Scientist: The target is a CHAP domain-containing protein from Cytophagales, possibly a single domain of it, with this sequence: MGVNKVIVAYAANKVGHRVGDGECWTLAETALKNAKAKTSNDIMGADGVNSDADYVWGTSVSLANLQAGDIVQFNYYTVHVDAADGSWWEETRGEPRHTAIVASVGANGKVVVYEQNVPDGGPVKKTTLYFKNTDSISVGGSWWFYRPIPK

The binder is a 73-residue minibinder that starts as: QKYFELKFPKRFRFGNAKGQELTFEPGQSIYVEPESDDEEEIIEALAEEMIKNYGFAPSEAMREILKEILENQ

Here is the predicted structure of the unmutated complex.
């Protein structure tokens, strides 16, 4: 739990600012380094980390055990929301891959994240996403939650 | 008069009650000339632009999404 608080504090402090080269995974890597936690490179090794890899950021956790400071890795994630009048909207993350830091966990699969590179080159911001189907919300694609590992 | 740009941060797809669909690609922009810097007037200008030049009548849900995008850029 200690590293998670440091990760959250780092990301929160960077809202409105660009971290490193501005790539989505750079926010996570830098927050982990600042917290003295293993990065994806530490876990996967240098040869396992590339633009085509599904990054591993720690120990796998379920939505039920998700906590602030955990890392979300996305692959072609979609959230589709239906409104009562028959209208709808859909947004995506990870075409093909995206990474974000959990800011807070709400009810019914609602999760607020810190992310950057949304839009490309954009600064760290908070975004509300969803990871569980409800009557009006359908989620698709793939995602993984990771608990950071202290170094 | 200011020109306002709303830039889509990621792919968004929208459907309205009429069954029309519209997709915006990451980095695609809508440009408008609202009557003021008031957020609701900017959103109304965006909605009018979408109807006029995109053939798509935005729903209330879509207006809220546009508001979130605007507030975060």
């Amino acid at each position: 739990m200690g590293v998670n608080k440091v990760i959250v504090a780092y990301a929160a402090n960077k809202v409105g600012h660009r971290v490193g080269d501005g790539e989505c995974w750079t926010l996570a890597e830098t927050a982990l380094k600042n917290a003295k936690a293993k990065t994806s490179n530490d876990i996967m090794g240098a040869d396992g980390v590339n633009s085509d890899a599904d990054y591993v950021w720690g120990t796998s956790v379920s939505l039920a055990n998700l906590q602030a400071g955990d890392i979300v890795q996305f692959n072609y994630y979609t959230v589709h929301v239906d409104a009562a009048d028959g209208s709808w909207w859909e947004e995506t993350r990870g075409e093909p891959r995206h990474t974000a830091i959990v800011a807070s966990v709400g009810a019914n699969g609602k999760v607020v994240v810190y992310e950057q590179n949304v839009p490309d080159g954009g600064p760290v911001k908070k975004t509300t996403l969803y990871f569980k189907n409800t009557d009006s919300i359908s989620v698709g694609g793939s995602w993984w939650f990771y608990r950071p590992i202290p170094k | 008069q200011k020109y306002f740009e709303l830039k889509f941060p990621k792919r968004f797809r929208f459907g309205n009650a009429k069954g029309q669909e519209l997709t915006f690609e990451p980095g695609q922009s809508i440009y408008v000339e609202p009557e003021s810097d008031d957020e609701e007037e900017i959103i109304e200008a965006l909605a009018e632009e979408m109807i006029k030049n995109y053939g798509f009548a935005p729903s209330e849900a879509m207006r809220e999404i546009l508001k979130e995008i605007l507030e975060n850029q």

Where do the two meet?

Colleague: Mainly along the target strand running from Gly86 to Arg93, with nearby Glu95, Val118 and Pro119. The binder's second strand pairs with it, as Arg11, Arg13 and Gly15 form backbone hydrogen bonds to target Thr92, Glu90 and Trp88. The binder's second helix lies against target Trp89. All structures and binding effects here come from computer models, and none is an experimental measurement.

Scientist: Take the starting design as the baseline. What does R11S do?

Colleague: Computed binding goes down sharply. Binder Arg11 rests on target Thr92 and forms a salt bridge with Glu95. With serine, the model cannot place the binder reliably, so there are no new contacts to read. A short, uncharged side chain presumably cannot replace that pairing.

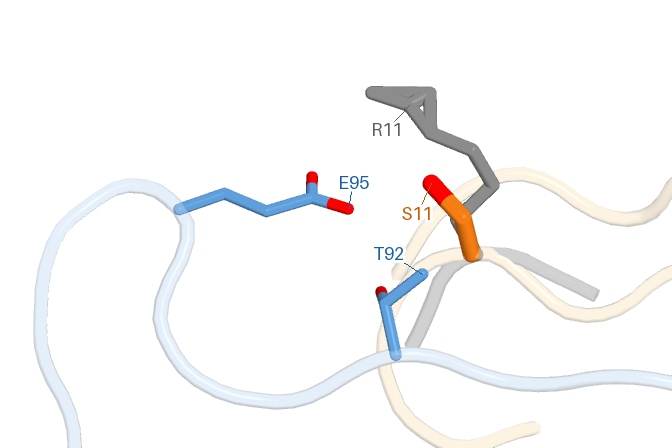
R11S near target Thr92 and Glu95, with the old side chain in gray, the new one in orange and target residues in blue. The close-ups each come from a single predicted structure, whose polar contacts are dashed; the text counts only contacts that most of the models share.

Scientist: What about M62Q, in the second helix?

Colleague: It comes out far ahead in the prediction. Binder Met62 has no consistent contact with the target, whereas glutamine sits against Ser87 and hydrogen-bonds to the backbone of Trp88. Its amide probably satisfies a backbone group that methionine cannot. This design becomes the baseline.

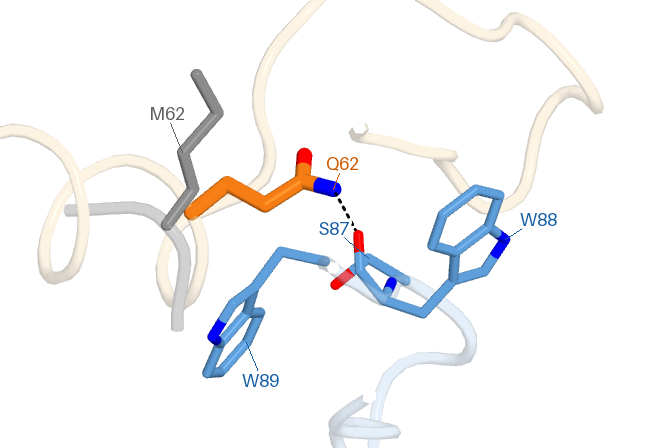
M62Q with target Ser87, Trp88 and Trp89.

Scientist: Suppose R13K and Q62K go in together.

Colleague: The pair is predicted to be strongly deleterious. Binder Lys13 keeps the backbone bond to target Glu90 and the packing on Trp88 and Glu90, but loses arginine's salt bridge. Lys62 gives up glutamine's contacts. Smaller gains and losses appear elsewhere, and this design alone cannot separate the two mutations. Neither is kept.

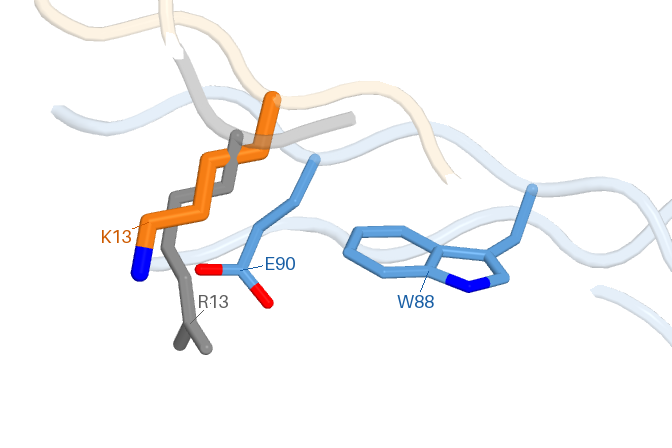
R13K with target Trp88 and Glu90.

Scientist: How do R11Y and F14Y fare as a pair?

Colleague: They come out far behind in the prediction, with no dependable bound arrangement. Tyrosine lacks the charge that binder Arg11 offers target Glu95, and at 14 it adds a hydroxyl to a ring that lies on target Trp89. Either could be responsible, so the baseline keeps both original residues.

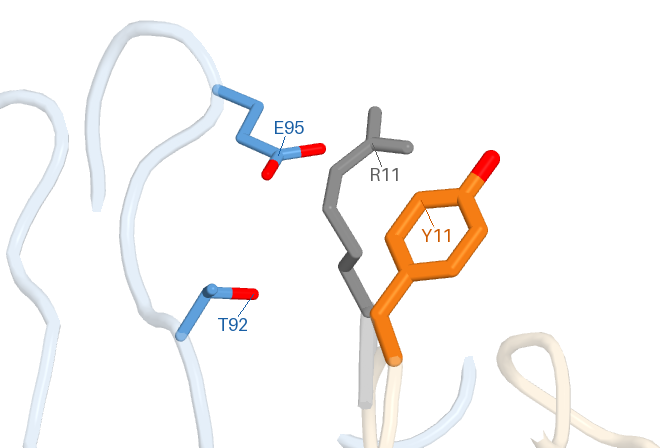
R11Y with target Thr92 and Glu95.

Scientist: And R13H?

Colleague: Computed binding goes down. Histidine preserves the backbone bond and still touches target Trp88 and Glu90, but the salt bridge disappears. Being shorter and mostly uncharged, it may be a poorer neighbor for the glutamate.

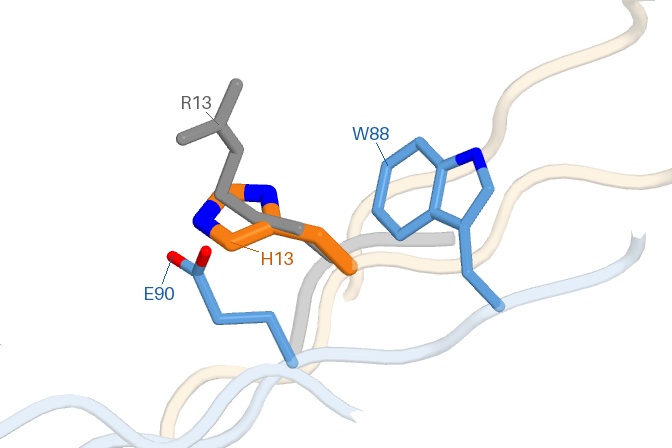
R13H with target Trp88 and Glu90.

Scientist: What happens with R13K by itself?

Colleague: It is predicted to be neutral, and the baseline stays. Lysine has the same listed contacts as histidine, so the missing salt bridge cannot by itself explain histidine's result. A flexible, positive side chain near target Glu90 may be enough. This also points to Q62K as the likely cause of the earlier pair's drop.

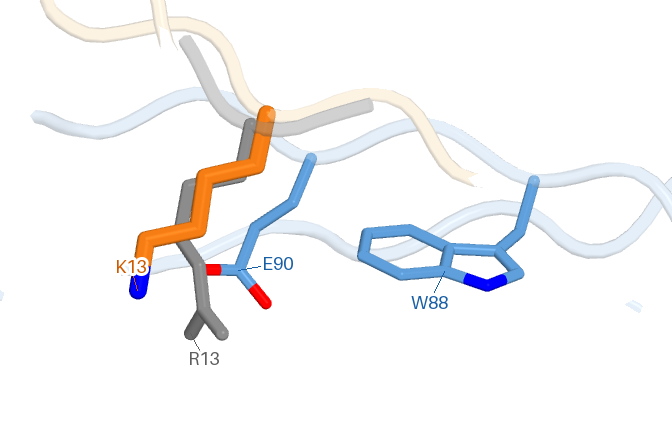
R13K with target Trp88 and Glu90.

Scientist: What about combining R11L with I65Y?

Colleague: Computed binding falls steeply, and neither is adopted. Binder Leu11 holds on to target Thr92 but loses Glu95, and Lys10 loses target Val118. In the helix, Tyr65 stays on target Trp89 and adds a hydrogen bond to Glu91. Given the serine result, I suspect the loss of Arg11, though the mutations are not separated here.

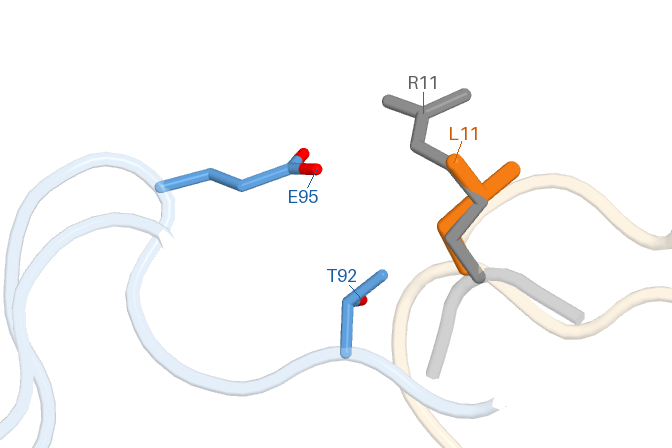
R11L with target Thr92 and Glu95.

Scientist: How does K10Y with F12V turn out?

Colleague: That design comes out ahead in the prediction. Binder Tyr10, in the loop before the pairing strand, keeps lysine's contacts with target Arg93 and Val118, and now also lies against Glu91 and hydrogen-bonds to it. Val12 only grazes Glu90 and Glu91, where phenylalanine packed on Glu91. Binder Ala17 also reaches target Gly86. Tyrosine may use room that the smaller valine frees, but the credit belongs to the pair. Both enter the baseline.

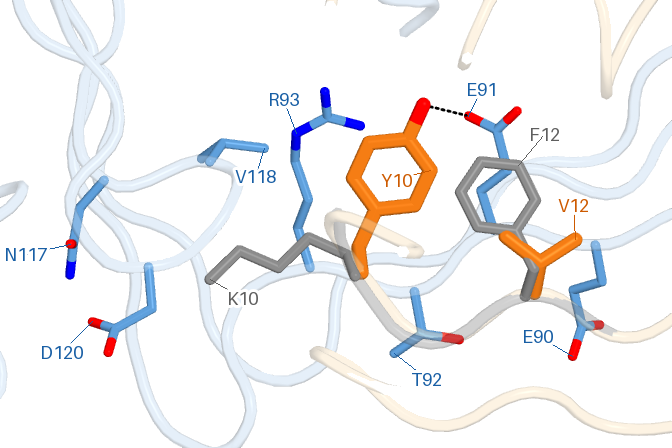
K10Y and F12V with target Glu90, Glu91, Thr92, Arg93, Asn117, Val118 and Asp120.

Scientist: Does I65V change anything?

Colleague: Computed binding holds about level. Valine rests on target Trp89 just as isoleucine does, so the extra carbon seems to contribute little. The baseline keeps isoleucine.

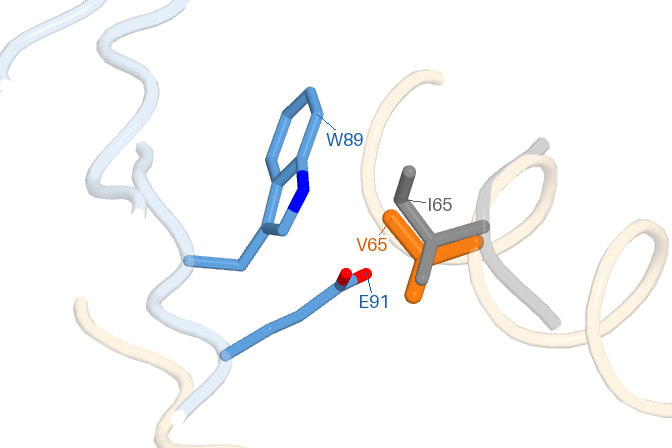
I65V with target Trp89 and Glu91.

Scientist: And N16K, on the pairing strand?

Colleague: It is predicted to be deleterious. Both side chains merely brush target Gly86, Ser87 and Trp88, so the local contacts do not explain it. Farther away, binder Arg11 stops packing on target Glu95 and Ala61 leaves Trp89, which may reflect a small shift of the whole binder.

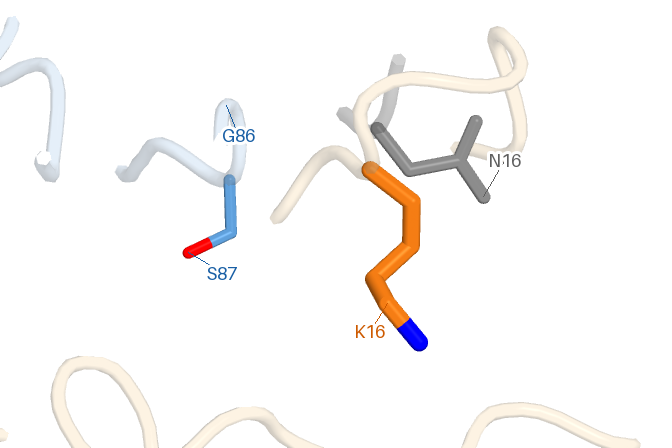
N16K with target Gly86 and Ser87.

Scientist: What does R13W do?

Colleague: It comes out far behind in the prediction. Tryptophan keeps the backbone bond and the packing on target Trp88 and Glu90, but the salt bridge goes, as does binder Ala17's contact with Gly86. Together with histidine and lysine, this suggests that the position prefers a flexible, positive chain to a ring.

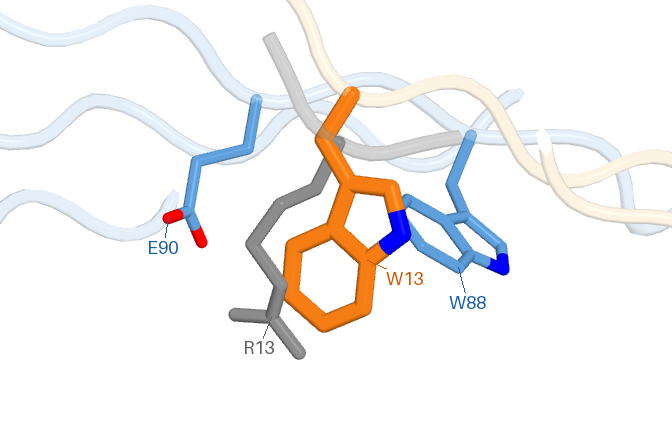
R13W with target Trp88 and Glu90.

Scientist: What about I65Y alone?

Colleague: It is predicted to be beneficial, and joins the baseline. Isoleucine touches only target Trp89, while tyrosine spans Trp89 and Glu91 and hydrogen-bonds to the latter. Binder Gln62 also gains contact with Trp89, though Ala17 loses Gly86. A ring tipped with a hydroxyl appears to suit this neighboring tryptophan and glutamate. That strengthens the suspicion against R11L in the earlier pair, although the baseline has changed since.

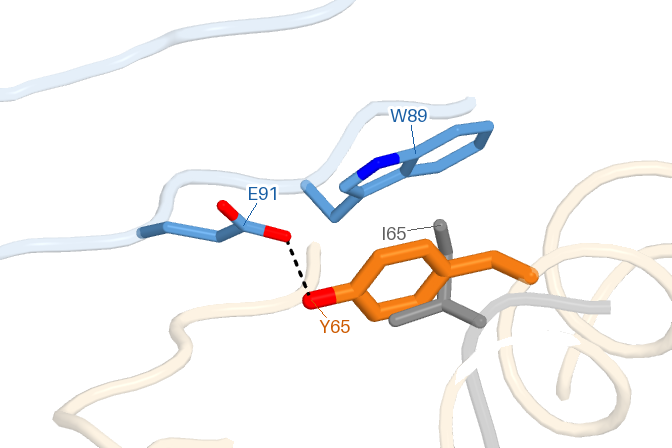
I65Y with target Trp89 and Glu91.

Scientist: How about E21D, on the third strand?

Colleague: Computed binding is essentially unchanged. The shorter acid still lies against target Trp88, and binder Ala17 regains Gly86 without any evident benefit. Either length seems acceptable, and glutamate stays.

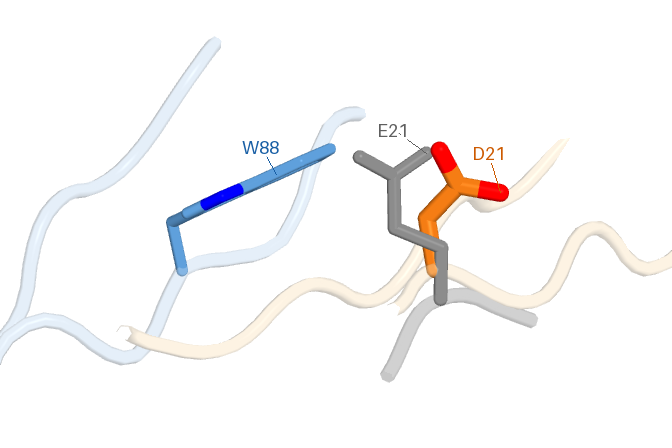
E21D with target Trp88.

Scientist: What does R13K do on the present baseline?

Colleague: It comes out level in the prediction. Lysine again loses the salt bridge while keeping the backbone bond to target Glu90 and the contact with Trp88, and binder Ala17 touches Gly86. This supports the idea that charge and flexibility matter more here than that particular bridge. Arginine remains.

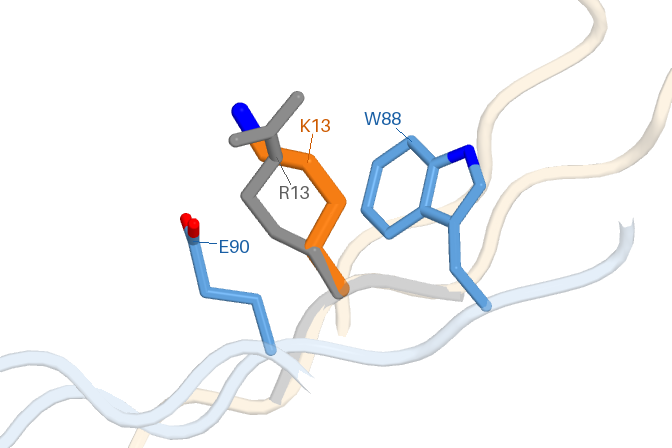
R13K with target Trp88 and Glu90.

Scientist: And R11P?

Colleague: Computed binding drops a long way. Proline still touches target Thr92 and keeps a backbone hydrogen bond to it, but all contact with Glu95 is gone. Proline may also strain the strand. Still, every replacement at 11 removes the positive charge, which makes the lost salt bridge the simplest shared explanation.

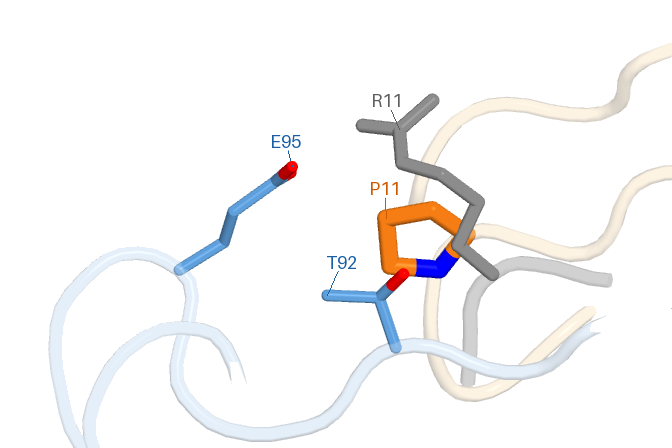
R11P with target Thr92 and Glu95.

Scientist: What is the effect of V12I?

Colleague: It is predicted to be neutral. Both residues only skim target Trp89, Glu90 and Glu91, so the added carbon apparently finds nothing useful to do. Valine stays.

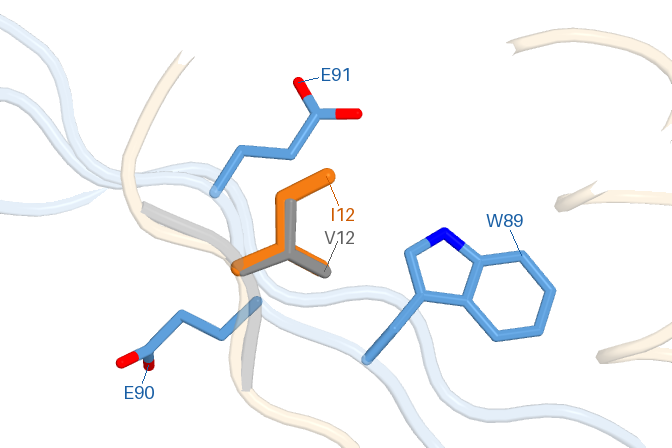
V12I with target Trp89, Glu90 and Glu91.

Scientist: Which design is best overall?

Colleague: The one carrying K10Y, F12V, M62Q and I65Y. It comes out far ahead of the start in the prediction, with a confidently modelled interface. Its sequence is: QKYFELKFPYRVRFGNAKGQELTFEPGQSIYVEPESDDEEEIIEALAEEMIKNYGFAPSEAQREYLKEILENQ

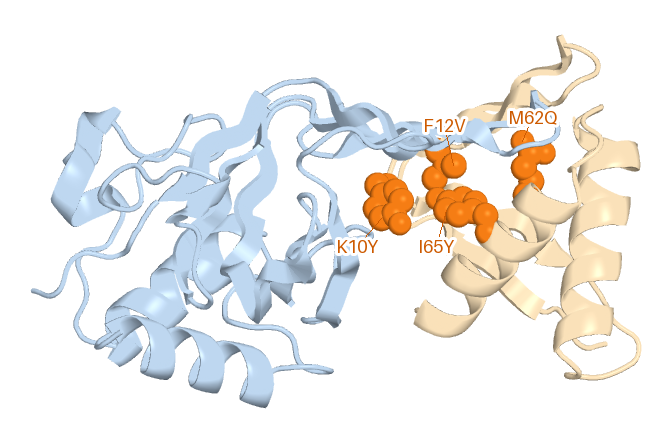
The final complex, with the target in pale blue, the binder in pale orange and the side chains that differ from the start as orange spheres.

Scientist: So what does this target want from a binder?

Colleague: The predictions favor a strand that pairs, through binder positions 11, 13 and 15, with the backbone of target Thr92, Glu90 and Trp88. They favor arginine at 11, reaching target Glu95, and either arginine or lysine at 13, beside Glu90.

Around that strand, they favor glutamine at 62 for the backbone of target Trp88, and tyrosine at 65 to cover Trp89 and bond to Glu91. Tyrosine at 10 also bonds to Glu91, and is favored together with valine at 12, where isoleucine does about as well. Binder Phe14 and Ala61 sit on target Trp89 and Pro9 on Val118 and Pro119, though their individual worth is untested. Position 21 accepts either acid.

The predictions argue against uncharged replacements at 11, histidine or tryptophan at 13, lysine at 16 and, by inference, lysine at 62.